# Reading a minibinder interface with S-adenosylmethionine decarboxylase

The target, S-adenosylmethionine decarboxylase proenzyme from Actinomycetes: MTSYDFSGVHVMADVYEIDRDAVDDEALIISGLTRGINRSGATLCGTQVKRFSPSGLTALFLLSESHVSVHTYPEQNSLFFDAFTCGSTCDPVLIVEELLAALGPCKHRMKVVNRGVEEARHAVNLALALR

The starting design, a 78-residue minibinder: GGKTINELIAESRAKMDAAEAAGDMARFKKARQLHKILSQLKYSNPPAFPDGKFNPNASPEIKEAWEVLQAYAKEVLQ

Predicted complex (target, then binder):
């Protein structure tokens, strides 16, 4: 089960109908994502933020296990999220879930993609290894 | 009898929260492991849980994975 194979999990989410005050709150978003990264088992290496006029931001989180990004659109009560983590111990879905919890009531669409070596049955293999 | 996959995901997060508050990192990591595998199975392709309910026509491997996870969840979430 443990491997350094060419593989990883990419989580992509569109988050919408976010409260304006929450989506416009940089500190809330950064702290929610930082909490999610730490709880996921990933290692945060650095954060870079670009702020746009009249509103919105891009935040990039460099991880030992790859990255997290968020792009906010406060005028549309929305944001884009993605996280890619390689490594069998990281829980990248938890990262977006901690962000969603920090934002409060909102809606989302999510995709989770296995990348690298044969992607099929990755979750099945993880589950069966618990036997 | 069973809880839905969404209920198990939510309970694993609640278990992570309780374990963290108690300083119990062993229980925290087991709950995180459960959460990770449930989440990745939920979002599998082709979908095994349309509308949050297990697809009875899923492949034998997916059925076995779901059975294993439900048993593991009972252990982890008590």
């Amino acid at each position: 089960m443990t491997s350094y194979d060419f593989s990883g999990v990419h989580v992509m989410a569109d988050v919408y109908e976010i409260d304006r005050d929450a989506v416009d709150d940089e500190a809330l978003i950064i702290s929610g994502l930082t909490r999610g990264i730490n709880r996921s088992g990933a290692t945060l290496c650095g954060t870079q933020v670009k702020r746009f006029s009249p509103s919105g931001l891009t935040a990039l989180f460099l991880l030992s296990e790859s990255h997290v990004s968020v792009h906010t659109y406060p005028e549309q009560n929305s944001l884009f999220f993605d996280a890619f983590t390689c490594g069998s111990t990281c829980d990248p879905v938890l990262i977006v879930e901690e962000l969603l919890a920090a934002l409060g009531p909102c809606k989302h669409r999510m995709k989770v993609v296995n990348r690298g070596v044969e992607e099929a049955r990755h979750a099945v293999n993880l589950a069966l290894a618990l036997r | 009898g069973g809880k839905t996959i969404n209920e198990l995901i939510a309970e694993s997060r609640a278990k992570m929260d309780a374990a963290e508050a108690a300083g119990d990192m062993a229980r925290f990591k087991k709950a995180r492991q459960l959460h990770k595998i449930l989440s990745q199975l939920k979002y599998s392709n082709p979908p095994a849980f349309p509308d949050g309910k297990f697809n009875p026509n899923a492949s034998p491997e997916i059925k076995e994975a779901w059975e294993v996870l439900q048993a593991y969840a009972k252990e982890v979430l008590q």

The site on the target includes a helix bearing Arg35 and Arg39, a loop from Gly87 to Asp91, and the following helix with Val93, Leu94, Glu97 and Glu98. It extends across strand residues Val9, Met110, Val112 and Asn114 to a largely nonpolar helix near the chain's end. Three binder helices face it.

All structures and binding effects here are computational predictions, not measurements. Each step makes substitutions in the current lead, the best binder so far, and is compared with it.

## 1. R13A+Y72F

Q: What happens when R13A+Y72F alters the binder's first and third helices?

A: The predicted effect is strongly negative, and the starting design remains the lead. Binder Arg13 forms salt bridges with target Glu97 and Glu98 and lies against Leu94, whereas alanine makes no lasting contact. Phe72 keeps the tyrosine's contact with target Leu130, and binder Glu61 gains a salt bridge to target Arg121. Losing the arginine is the likelier cause, though the substitutions are not tested separately.

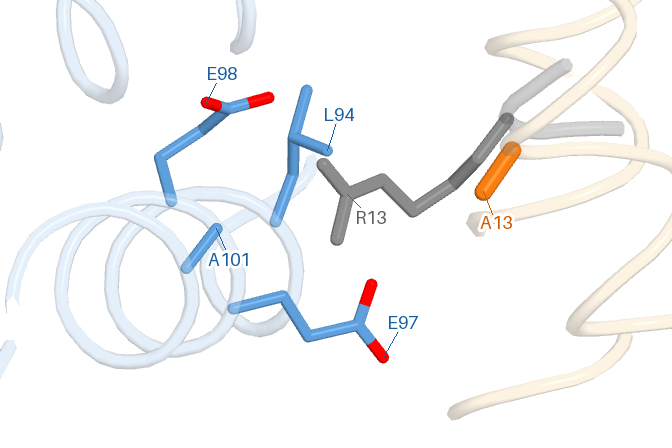
R13A near target Leu94, Glu97 and Glu98, with the old side chain gray, the new one orange and target residues blue. The close-ups each come from a single predicted structure, whose polar contacts are dashed; some don't hold up in repeat predictions, and the text doesn't count them.

## 2. H35W

Q: How does H35W, a larger ring in the second helix, affect the design?

A: It brings a large predicted loss and is dropped. Binder His35 hydrogen-bonds to target Asp91 and Glu97 while resting against Val93 and Leu94. The tryptophan cannot be placed with confidence, so its contacts offer no explanation. Chemically, its single ring nitrogen could hardly reproduce the histidine's bonding to both acids.

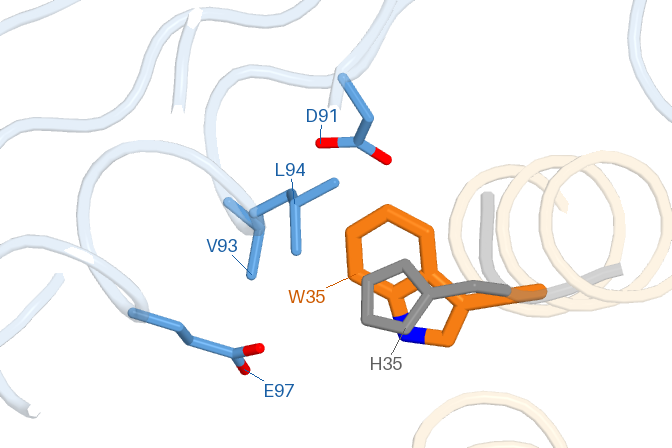
H35W with target Asp91, Val93, Leu94 and Glu97.

## 3. E20W+R32S

Q: What follows from E20W+R32S, which replaces two charged residues?

A: The design is predicted to bind more weakly, so the lead stands. In the first helix, Glu20 trades salt bridges with target Arg35 and Arg39 for tryptophan packing against Arg39. In the second, Arg32 hydrogen-bonds to the target's Arg39 backbone and contacts Ser40 and Asp91, while serine only grazes that surface. Binder Lys36 also loses its bond to the target's Cys90 backbone. Either substitution could be responsible.

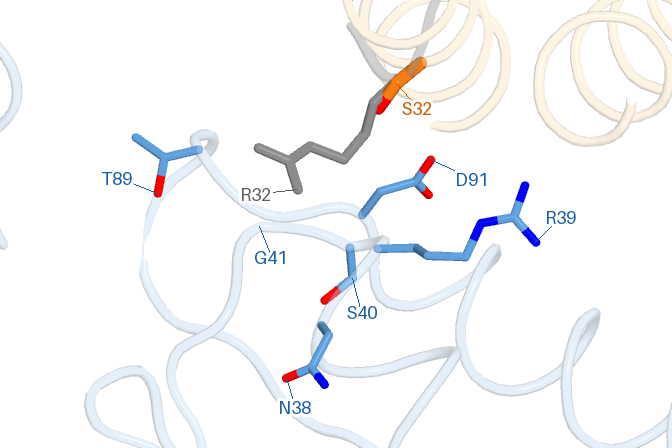
R32S with target Arg39, Ser40 and Asp91.

## 4. E61K

Q: What does the charge reversal E61K do in the third helix?

A: Predicted binding is essentially unchanged, and the substitution is not kept. Glutamate and lysine alike only brush target Val124. Position 61 appears to sit at the rim, where charge matters little in this design.

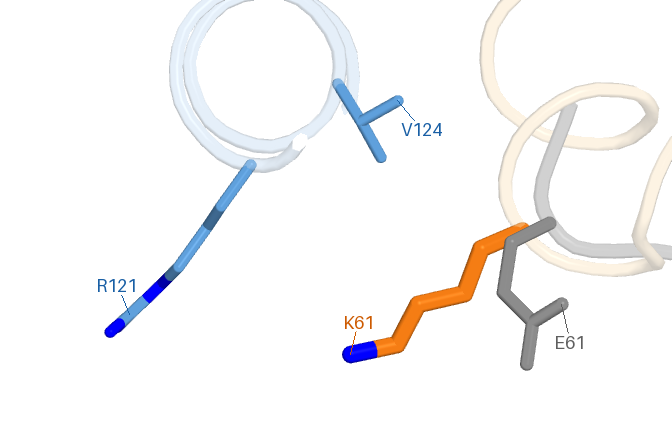
E61K with target Arg121 and Val124.

## 5. D17F

Q: How does the binder fare with D17F in its first helix?

A: It is predicted to bind much more weakly, and Asp17 stays. The aspartate forms a salt bridge with target Arg39; phenylalanine merely lies against Arg39 and Glu98. An unfavorable close approach between binder Arg13 and target Arg39 disappears, without rescuing the design. A nonpolar ring is probably a poor partner for this charged patch.

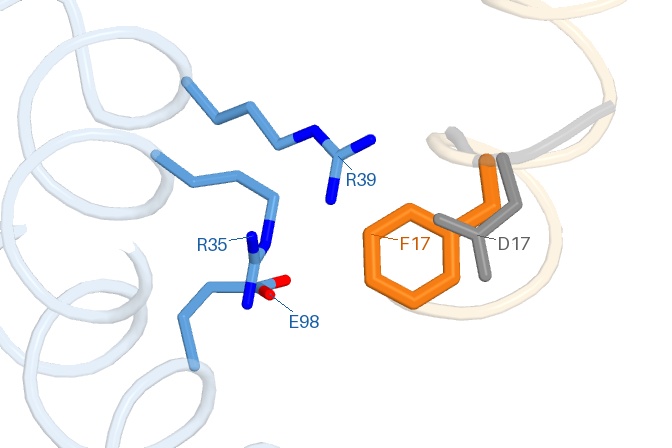
D17F with target Arg35, Arg39 and Glu98.

## 6. Y72E

Q: What comes of Y72E, an acid for an aromatic in the third helix?

A: The result is a predicted gain, and this design becomes the current lead. Binder Glu72 rests against target Leu130 just as the tyrosine does, so the contacts do not explain the improvement. A negative charge might suit the neighborhood of target Arg131, but no salt bridge from Glu72 appears.

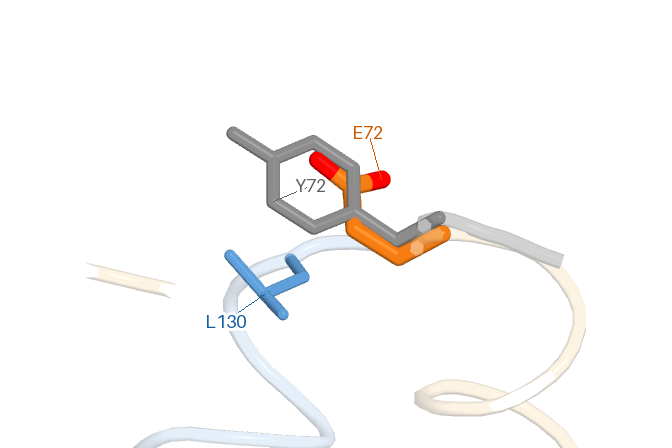
Y72E beside target Leu130.

## 7. Q40E

Q: What does Q40E, an amide-to-acid swap in the second helix, do?

A: The predicted effect is positive, and Glu40 joins Glu72 in the lead. Both glutamine and glutamate pack against target Val9. Nearby, binder Lys36 exchanges a hydrogen bond to the target's Ser88 backbone for packing against that residue. These shifts give no clear reason for the gain, although the substitution does add charge while preserving side-chain length.

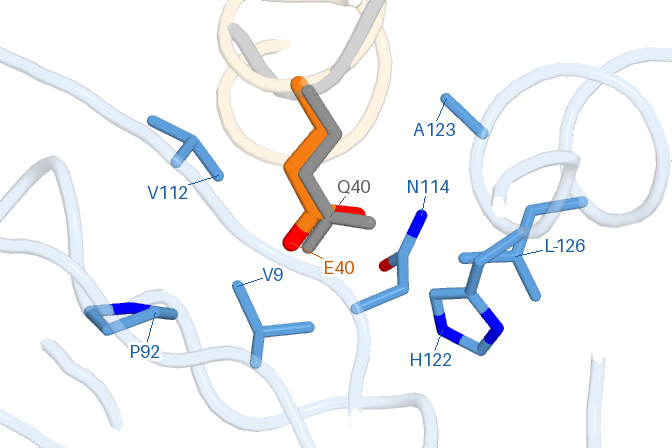
Q40E with target Val9, Asn114, His122 and Ala123.

## 8. R32N

Q: How does R32N, a shorter, neutral side chain in the second helix, fare?

A: The predicted loss is large, and Arg32 is retained. Asparagine hydrogen-bonds to target Asp91 but gives up the arginine's bond to the Arg39 backbone and its contact with Ser40. Binder Lys36 loses its backbone hydrogen bond to target Asp91, while binder Gln33 gains contact with target Leu130. Arginine's long reach and bond-donating tip probably let it span two parts of the site.

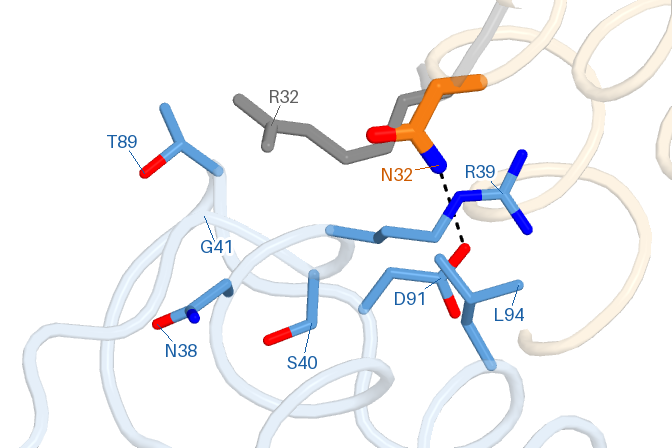
R32N with target Arg39, Ser40 and Asp91.

## 9. H35N

Q: What happens with H35N, a small polar residue in the second helix?

A: Predicted binding is far weaker, so the lead is unchanged. Asparagine can sometimes mimic one of histidine's nitrogens, but here it scarcely reaches target Asp91 and Leu94, and the hydrogen bonds to Asp91 and Glu97 vanish. Binder Arg32 also loses contact with Asp91, though binder Glu40 picks up target Ala123. Polarity alone seems insufficient without the ring's geometry.

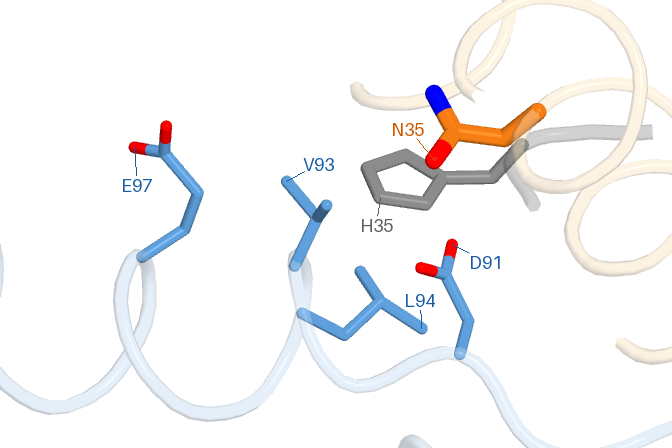
H35N with target Asp91, Val93, Leu94 and Glu97.

## 10. R32M+I62V

Q: What is the effect of R32M+I62V, in the second and third helices?

A: The predicted effect is negative, and neither is kept. Met32 contacts target Asp91 but cannot donate arginine's hydrogen bond to the Arg39 backbone. Position 62 stays marginal: isoleucine skims target Val124, and valine skims Val124 and Arg121. The blame cannot be divided, but every replacement tried for Arg32 lacks that backbone bond and belongs to a design with weaker predicted binding.

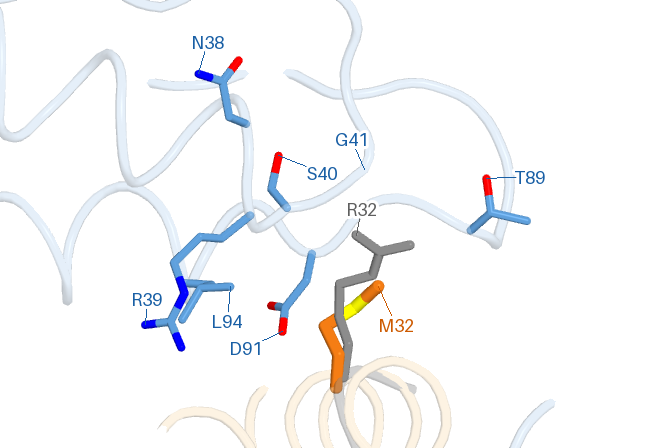
R32M with target Arg39, Ser40 and Asp91.

## 11. K36R

Q: What does K36R, one base for another in the second helix, change?

A: The binder is predicted to bind more weakly, and Lys36 stays. Lysine lies along the target loop from Ser88 to Asp91, bonding to the Cys90 backbone and, through its own backbone, to Asp91. Arginine bonds to the backbones of Gly87, Ser88 and Cys90, but loses the Asp91 bond and the packing against Thr89 and Cys90. Binder Glu40 also leaves target Val9. Fit along this loop may matter more than additional hydrogen bonds.

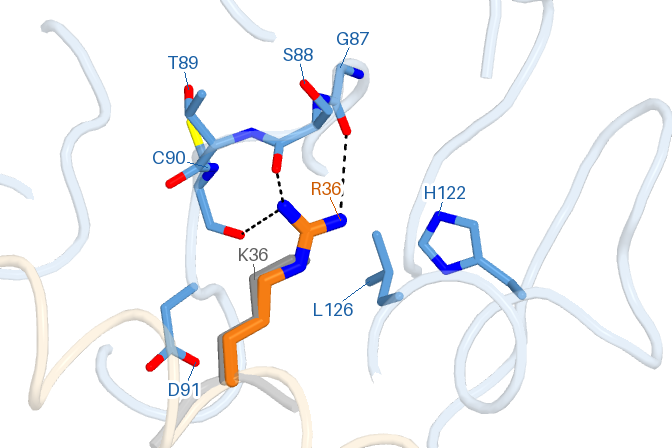
K36R with the target loop from Gly87 to Asp91.

## 12. H35F

Q: How does H35F, a nonpolar ring in the second helix, perform?

A: It gives a large predicted loss and is set aside. Phenylalanine packs against target Asp91, Val93, Leu94 and Glu97, but cannot hydrogen-bond to the acids as histidine does. Binder Arg32 loses its contact with Asp91, and Lys36 its backbone bond there. Covering carboxylates without offering them partners is probably costly.

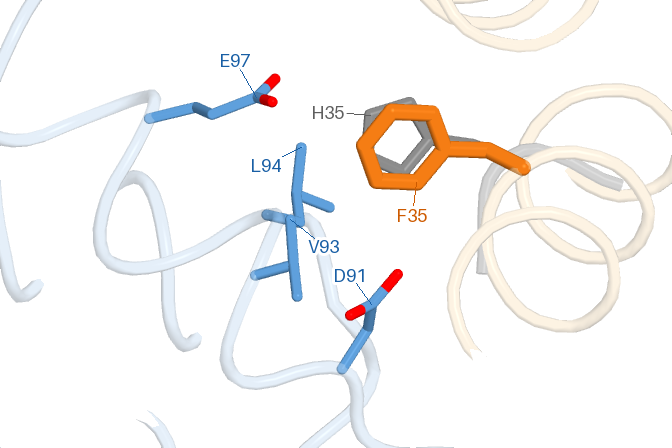
H35F with target Asp91, Val93, Leu94 and Glu97.

## 13. K36Y

Q: What results from K36Y, an aromatic in the second helix?

A: A predicted loss follows, leaving the lead as it is. Tyrosine hydrogen-bonds to target His122 and contacts Asp91, Pro92 and Leu126, abandoning the lysine's hold on Ser88 through Cys90. Binder Glu40 gains a hydrogen bond to target Asn114 and contacts with His122 and Ala123. These additions apparently cannot replace lysine's fit along the loop.

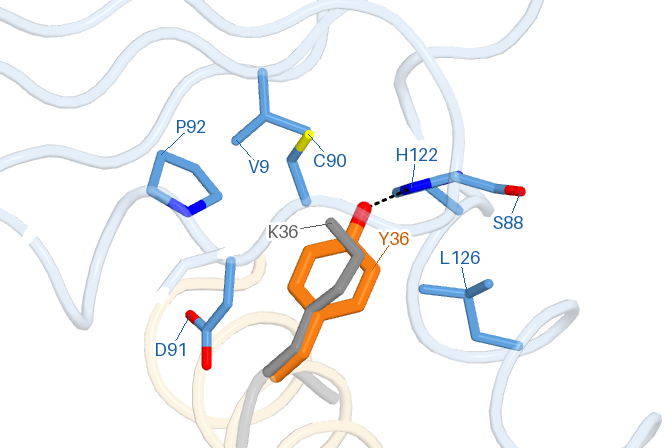
K36Y with target Cys90, Asp91, Pro92, His122 and Leu126.

## 14. E40D

Q: What happens when E40D shortens an acid in the second helix?

A: Predicted binding weakens, and Glu40 remains. Aspartate leaves target Val9, instead hydrogen-bonding to His122 and packing against it and Ala123. Binder Arg32 also loses contact with target Asp91. Since both glutamine and glutamate reach Val9, length seems to matter here along with charge.

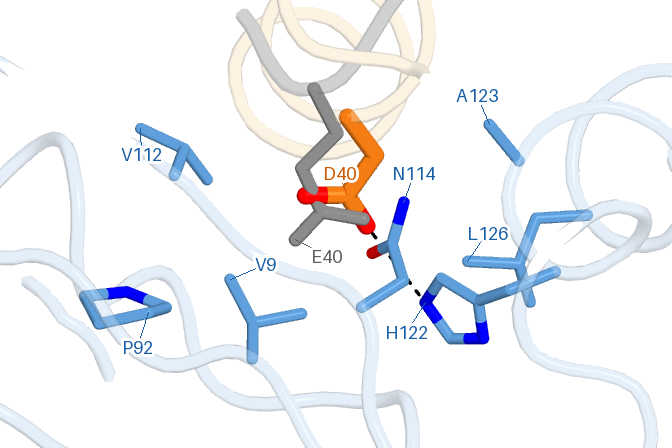
E40D with target Val9, His122 and Ala123.

## 15. H35R+K36Q

Q: How do the neighboring substitutions H35R+K36Q act together in the second helix?

A: Their predicted effect is strongly negative, and both are dropped. The binder's new Arg35 forms salt bridges with target Asp91 and Glu97. Gln36 bonds to the target's Ser88 and Thr89 backbones but loses lysine's bonds to Cys90 and Asp91. Despite some gains elsewhere, binder Arg32, Ser39 and Tyr43 lose contact with target Asp91, Val93 and Met110, respectively. The helix may sit differently, but neither substitution can be singled out.

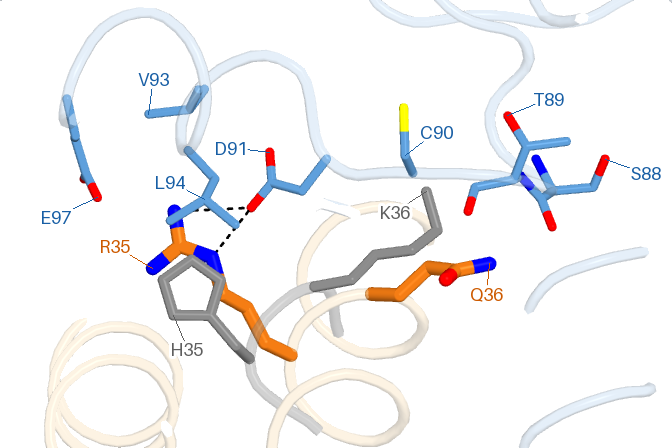
H35R+K36Q with target Ser88 to Asp91, Leu94 and Glu97.

## 16. S44E+E64D

Q: What does S44E+E64D do, in the loop after the second helix and in the third helix?

A: This design is predicted to bind more tightly and becomes the current lead. Binder Ser44 has no stable target contact, whereas Glu44 hydrogen-bonds to target Asn114 and the Ala123 backbone and packs against Ala123. Asp64 gives up glutamate's salt bridge with target Arg131 and only brushes Leu128. The longer reach of Glu44 is a plausible source of the gain, though it is never tested alone.

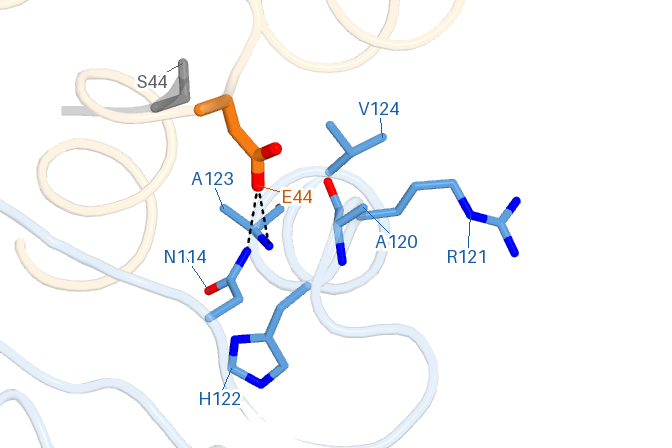
S44E with target Asn114 and Ala123.

## 17. E44D+A65V

Q: What follows from E44D+A65V, in the same loop and helix?

A: The pair produces a predicted loss and is not adopted. Binder Asp44 keeps the hydrogen bond to target Asn114 and adds a salt bridge with Arg121, but loses Ala123. Val65 contacts target Val124 as alanine does. Binder Leu41 also loses target Ala123, and Lys36 loses target Thr89. The shorter acid, the bulkier valine or both could be unsettling the fit.

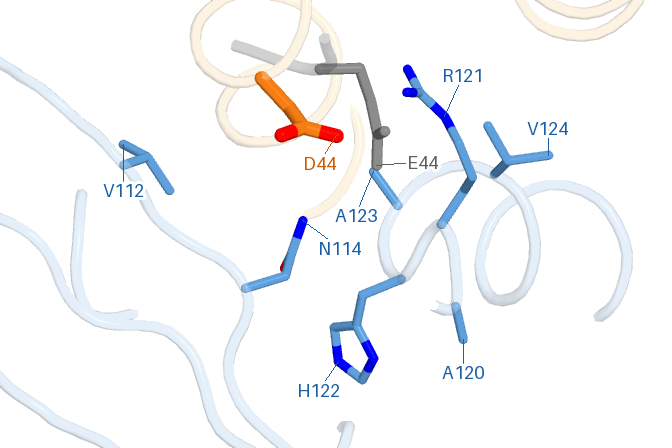
E44D with target Asn114, Arg121 and Ala123.

## The resulting design

The best design comes from step 16 and carries Q40E+S44E+E64D+Y72E. It is predicted to bind much more tightly than the starting design, with a confidently modelled interface.

Its sequence: GGKTINELIAESRAKMDAAEAAGDMARFKKARQLHKILSELKYENPPAFPDGKFNPNASPEIKDAWEVLQAEAKEVLQ

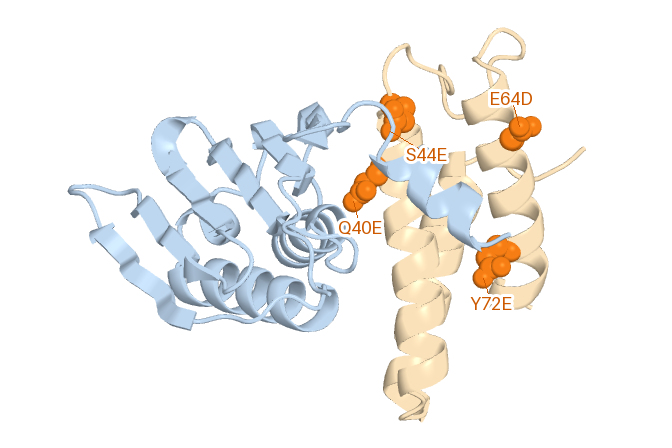
The final complex, with the target pale blue, the binder pale orange and side chains that differ from the start as orange spheres.

## What this target wants

The predictions favor a precisely fitted polar center on the binder's second helix. Position 35 calls for histidine, bonding to target Asp91 and Glu97. Position 32 favors arginine, which reaches the target's Arg39 backbone, and position 36 favors lysine lying along the Ser88 to Asp91 loop.

On the first helix, they favor complementary charges: Asp17 facing target Arg39 and, on evidence from paired substitutions only, Glu20 facing the same arginine and Arg13 facing Glu97 and Glu98. Glutamate is preferred at binder positions 40 and 72 and, less certainly, at 44. Binder Ile37, Leu41, Tyr43 and Leu69 cover nonpolar target surface throughout the lead's model, but their preferences are untested.

The predictions argue against aromatic replacements at binder positions 17, 35 and 36, and against shortening Arg32 or Glu40. They also warn against judging a substitution by its new bonds alone, since this target appears to reward a side chain that fits while leaving its neighbors' contacts intact.